Engineer: The target is a DUF6438 domain-containing protein from Hymenobacter, possibly just one domain of it.

Target sequence: MRHFLTLLLAASLCGCAAQAQQVPKPAKKATAAKKPKKQKSKAAAPVEAAPAIIFSRTPCLGRCPHYTASIYPDGRVQYEGFQHAPLEGKREFKISVSTVNTILFQAREMNFAKLPKTYSDGATDLPATSLSIRQAEGPATAVSVESGAPAELTNLLRYVEKQITDGLGVTADQ

Starting 74-residue minibinder: SRRRRLEAMKRLLQEYQSYKNMSEEERQELERLLEQWVENGSEEDKRRFLEYFRELLEKYGSDAQGAYDYFASL

The predicted pose of the binder on its target:
Amino acid sequence: MRHFLTLLLAASLCGCAAQAQQVPKPAKKATAAKKPKKQKSKAAAPVEAAPAIIFSRTPCLGRCPHYTASIYPDGRVQYEGFQHAPLEGKREFKISVSTVNTILFQAREMNFAKLPKTYSDGATDLPATSLSIRQAEGPATAVSVESGAPAELTNLLRYVEKQITDGLGVTADQ
Amino acid sequence: SRRRRLEAMKRLLQEYQSYKNMSEEERQELERLLEQWVENGSEEDKRRFLEYFRELLEKYGSDAQGAYDYFASL
């Protein structure tokens, strides 16, 4: 382990060059820029798109964290924590688009849309972990887990929660 | 199955531009390390895979960081 850091410097220098392509093209578009590119007005469309992912933990009679997080395709996260949550109240932060795409990819690979809607063994007073996924084209589908989920779903739920708590700057609860 | 799991993990890698930008030799070595990890199931093989993957992300860009973090969480 003590040597892990030293070598990385070598890699950094070789990655250099190629990408520094400054745009050499002197764009000489004769644009009638009453407004430099009406695109400005179109690009300003608000981000009212539906979340791609909604992750929730429900309360219980004990010390169960209760929170929800909505994750948008561009990586925005809207979080609200309630009783026993890692943080109480509303927070907004951003995760990478890479993380969003990884979640959506894993959901496609496991056929999430075809999973049972609920995993439970009939015990009472158990909290649930819920995940809702909206793929690029199609309706949102959701699964609620109290117990008994297959490993790939359990791994995905753990991954999603870790991304949320890392974004909040706290440690994921058990 | 192991084979199906390996194929899914390879497909995850292939989703990212940084993977596409790697040399043929680098992609083959990364996939070889992944295959060793899936076949043997050892923490040592996992670590070797993740170390090499991290080096490649530093070289080609971190657009696949989500995939790295997912593999690390397994």

Where does it sit?

Analyst: On a helical surface including the target's Ser98, Thr102, Phe105, Gln106, Glu109 and Tyr159, mainly through the binder's first and fifth helices. Every target residue I mention is numbered above 90. Structures and binding outcomes alike are predictions, with no measurements behind them.

Engineer: What happens to affinity when Ser73Met is introduced into the binder?

Analyst: Predicted affinity rises sharply, making this the current lead. In helix five, serine only grazes the target's Tyr159. Methionine packs against Asn155, Arg158 and Tyr159, with a backbone hydrogen bond to Arg158. Its long nonpolar chain probably covers surface that serine cannot reach.

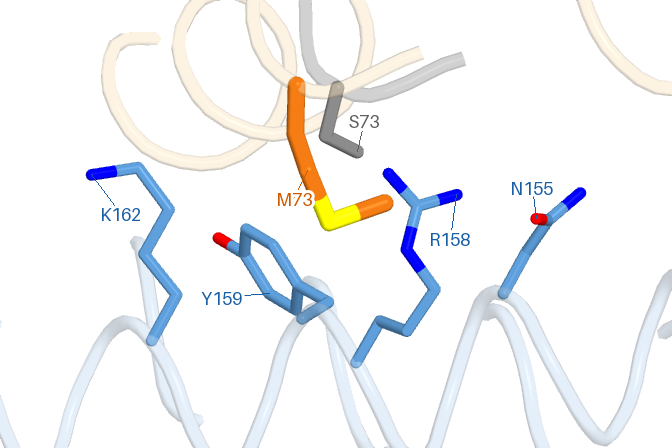
Ser73Met, old side chain gray and new orange, with target Asn155, Arg158 and Tyr159 in blue. Each close-up shows one of several predicted models, with close polar atoms joined by dashes; the text counts only contacts that most of the models share.

Engineer: Gain, loss or no change from Arg11Asn + Glu15Gln + Arg27Lys?

Analyst: A predicted gain, and all three are carried forward. In helix one, position 11 trades its salt bridge with the target's Glu109 for a hydrogen bond. Position 15 still rests on Phe105, now joined by binder Tyr16, while 27 has no lasting target contact. No single mutation can take the credit.

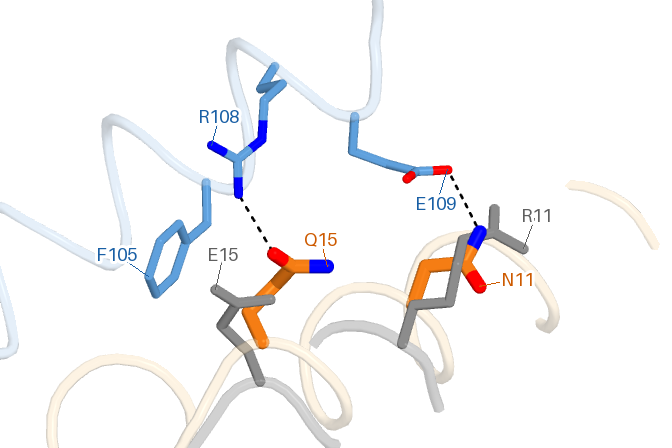
Arg11Asn + Glu15Gln with target Phe105 and Glu109.

Engineer: Would Lys20Gln + Gln65Tyr + Tyr70Phe be a gain or a loss?

Analyst: A large predicted loss. Without its hydroxyl, position 70 in helix five loses its hydrogen bond to the target's Gln106, and its Asn155 packing also goes. Position 65 gives up a backbone hydrogen bond to Ser98, and 20 stays off the interface. Either lost bond could matter.

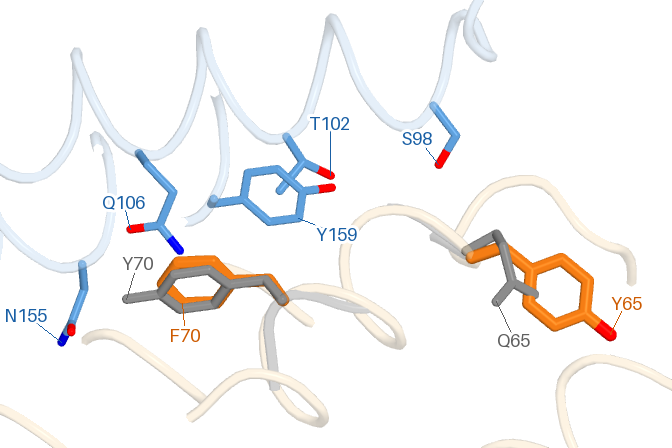
Gln65Tyr + Tyr70Phe with target Ser98, Gln106 and Tyr159.

Engineer: What happens to affinity with Asn11Arg + Gln15Lys + Tyr70Phe?

Analyst: Predicted affinity falls steeply. Arg11 restores the salt bridge and Lys15 keeps the Phe105 contact, but Phe70 again cannot hydrogen-bond to Gln106. That recurring mutation is a suspect, though lysine near the target's Arg108 might also hurt.

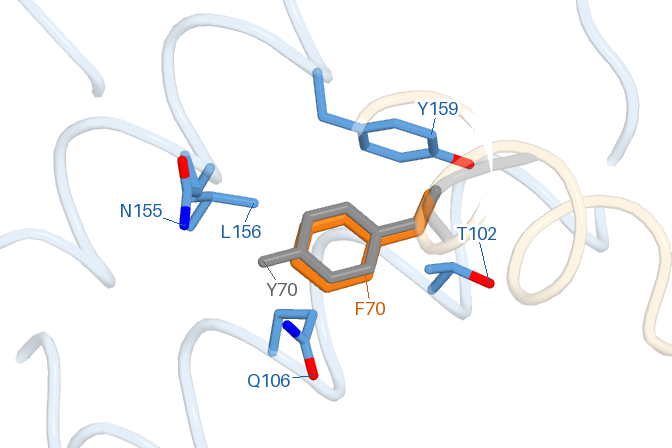
Tyr70Phe with target Gln106, Asn155 and Tyr159.

Engineer: Gain, loss or no change from Tyr16Leu + Gly66Gln + Leu74Phe?

Analyst: A large predicted loss, with no reliable binding pose. In the current lead, loop residue Tyr16 hydrogen-bonds to the target's Thr102, terminal Leu74 touches Asn155, and Gly66 makes backbone hydrogen bonds to Ser98 and Tyr159. Such a close approach may leave no room for glutamine, but that is unproven.

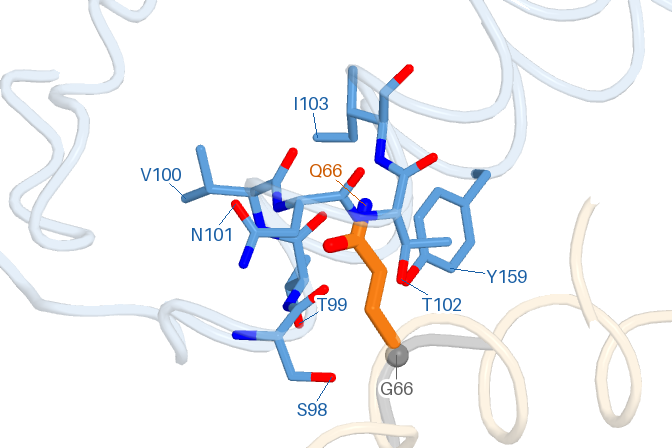
Gly66Gln laid onto the earlier pose, with target Ser98, Thr102 and Tyr159.

Engineer: Would Asn11Arg + Gln15Phe + Tyr16Pro be a gain or a loss?

Analyst: A predicted gain, and this becomes the current lead. Arg11 pairs with the target's Glu109, and Phe15 packs on Asn101 as well as Phe105. Pro16 gives up tyrosine's contacts with Thr102 and Phe105. The charge pair and broader packing may compensate, though their shares are unknown.

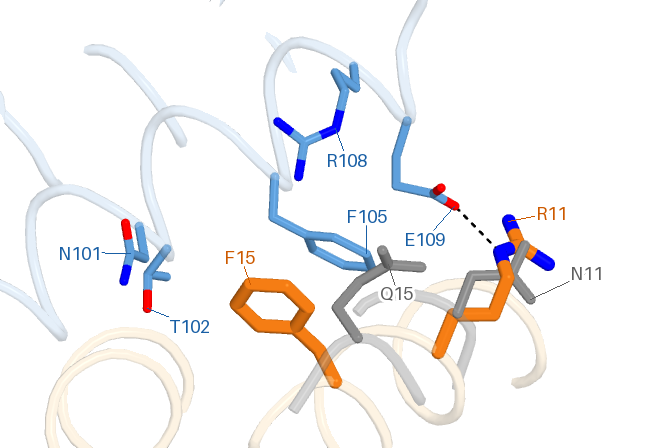
Asn11Arg + Gln15Phe with target Asn101, Phe105 and Glu109.

Engineer: What happens to affinity with Ala67Leu?

Analyst: Predicted affinity drops sharply. Ala67, in helix five, makes a backbone hydrogen bond to the target's Thr102, whereas leucine merely brushes Thr102 and Tyr159. The binder shifts, breaking backbone bonds from Gly66 to Ser98 and Met73 to Arg158. Leucine seems too bulky here.

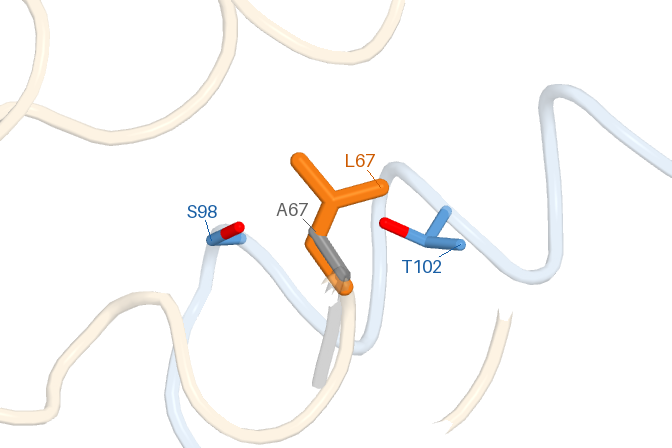
Ala67Leu, the old binder laid onto the new pose, with target Ser98 and Thr102.

Engineer: Gain, loss or no change from Leu12Thr + Tyr70Phe + Met73Asn?

Analyst: A predicted loss. In helix one, Thr12 replaces leucine's packing on the target's Phe105 and Gln106 with a hydrogen bond to Gln106, while Phe70 loses its own bond there. Asn73 exchanges methionine's contacts for packing on Lys162. Reduced nonpolar coverage plausibly contributes.

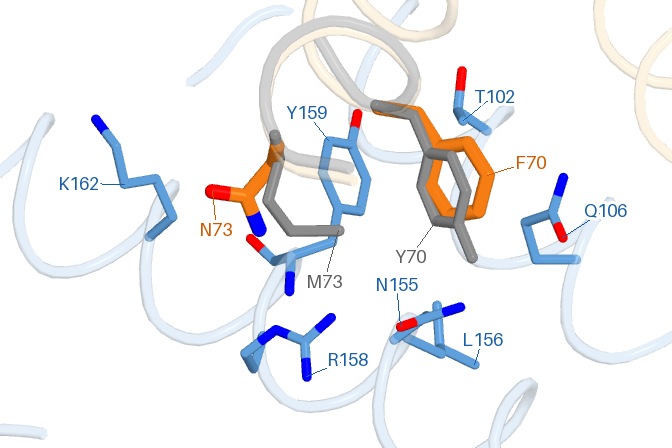
Tyr70Phe + Met73Asn with target Gln106, Arg158, Tyr159 and Lys162.

Engineer: Would Arg11Glu be a gain or a loss?

Analyst: A large predicted loss. Glutamate touches the target's Phe105, but the salt bridge gives way to a negative charge beside Glu109, which likely repels it.

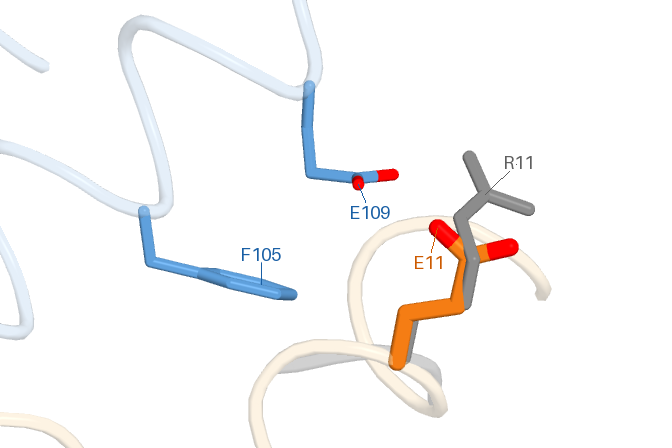
Arg11Glu with target Phe105 and Glu109.

Engineer: What happens to affinity with Pro16Tyr + Gln65Lys + Met73Gln?

Analyst: Predicted affinity falls steeply, and no convincing pose emerges. Binder Pro16 and Gln65 hardly engage the target, so replacing the well-packed Met73 with a polar residue is the likeliest cause.

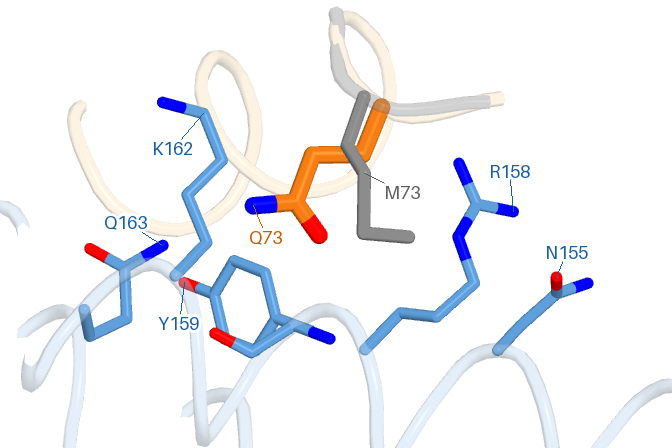
Met73Gln laid onto the earlier pose, with target Asn155, Arg158 and Tyr159.

Engineer: Gain, loss or no change from Leu12Tyr + Phe15Glu + Gln65Glu?

Analyst: A large predicted loss, with a shifted pose. Tyr12 keeps leucine's contacts and reaches the target's Glu109, Glu15 keeps Phe105 but loses Asn101, and Glu65 gains a backbone hydrogen bond to Ser98. These contacts don't explain the drop.

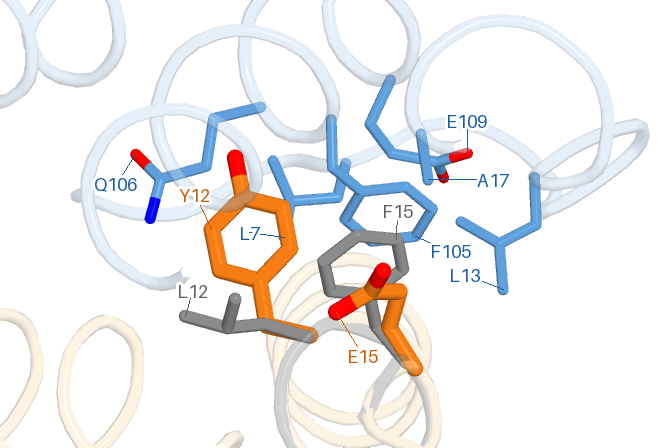
Leu12Tyr + Phe15Glu, the old binder laid onto the new pose, with target Phe105, Gln106 and Glu109.

Engineer: Would Leu12Ile + Phe15Glu + Tyr70Val be a gain or a loss?

Analyst: A large predicted loss, with no trustworthy placement. Valine lacks the ring and hydroxyl that Tyr70 presents to the target's Tyr159 and Gln106, and both residues packing on Phe105 change too, so blame cannot be assigned.

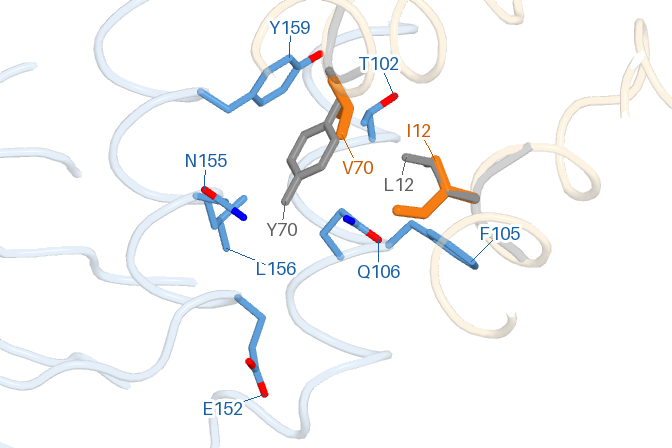
Leu12Ile + Tyr70Val laid onto the earlier pose, with target Phe105, Gln106 and Tyr159.

Engineer: What happens to affinity with Arg11Gln?

Analyst: Predicted affinity falls sharply. Glutamine rests on the target's Phe105 and leaves Glu109 unpartnered, while binder Gly66 and Ala67 lose backbone bonds to Ser98 and Thr102. Neutral Asn11 does hydrogen-bond to Glu109 in an earlier lead, so engaging that residue may matter more than charge alone.

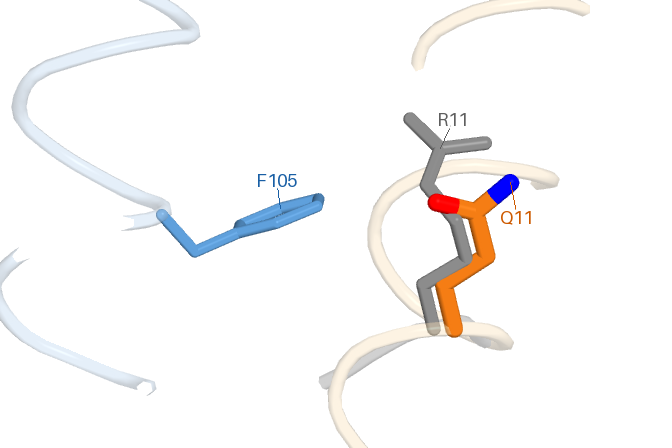
Arg11Gln, the old binder laid onto the new pose, with target Phe105.

Engineer: Gain, loss or no change from Arg11Glu + Leu12Pro + Asp69Trp?

Analyst: A large predicted loss, without a dependable pose. Glu11 is already costly alone, and proline may disrupt helix one. Asp69 only skims the target's Tyr159 and Gln163, and tryptophan's effect there is unresolved.

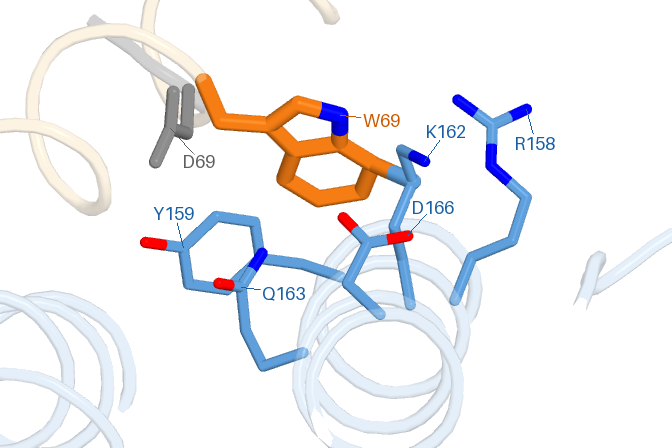
Asp69Trp with target Tyr159 and Gln163.

Engineer: Would Phe15Ser be a gain or a loss?

Analyst: Neither: predicted binding is about the same, and the current lead stays. Serine still touches the target's Phe105, though the Asn101 contact and binder Asp63's backbone bond to Ser98 disappear. The ring appears dispensable.

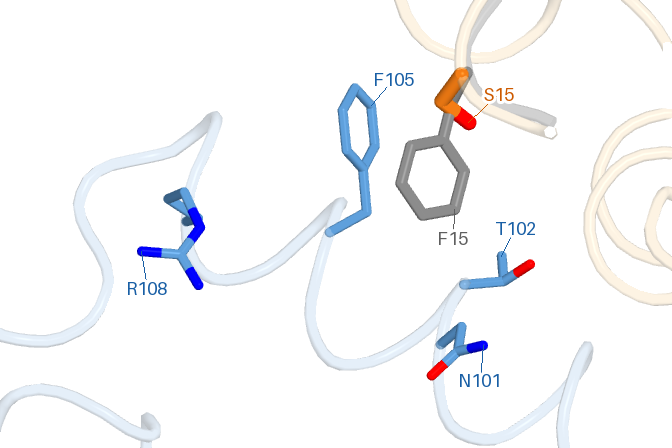
Phe15Ser with target Asn101 and Phe105.

Engineer: Which design is best overall?

Analyst: The one from trial six, carrying Glu15Phe + Tyr16Pro + Arg27Lys + Ser73Met relative to the start. Its predicted binding is far better, with a confidently modelled interface.

Final sequence: SRRRRLEAMKRLLQFPQSYKNMSEEEKQELERLLEQWVENGSEEDKRRFLEYFRELLEKYGSDAQGAYDYFAML

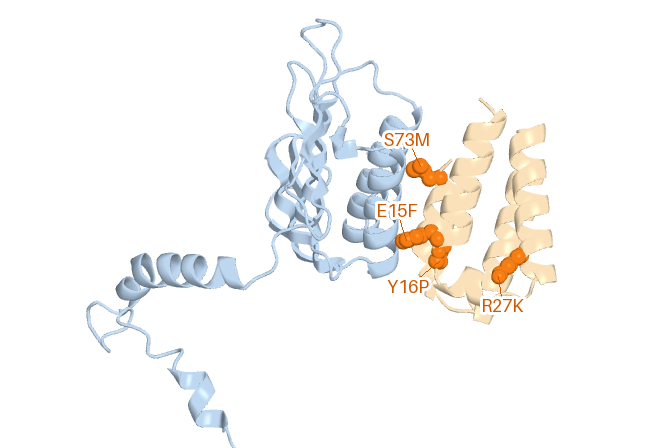
The final complex, target pale blue and binder pale orange, with side chains that differ from the start as orange spheres.

Engineer: What does this target want from a binder?

Analyst: The predictions favor methionine at binder position 73, lying across the target's Asn155, Arg158 and Tyr159. They favor arginine at 11 to pair with Glu109, and small alanine at 67 against Thr102. With evidence only from combined mutations, they also favor Gly66 beside Ser98, Leu12 on Phe105, and Tyr70 hydrogen-bonding to Gln106. Position 15 accepts phenylalanine or serine. They disfavor glutamate or glutamine at 11, bulk at 67 and, less certainly, polar replacements at 73 or losing the hydroxyl at 70.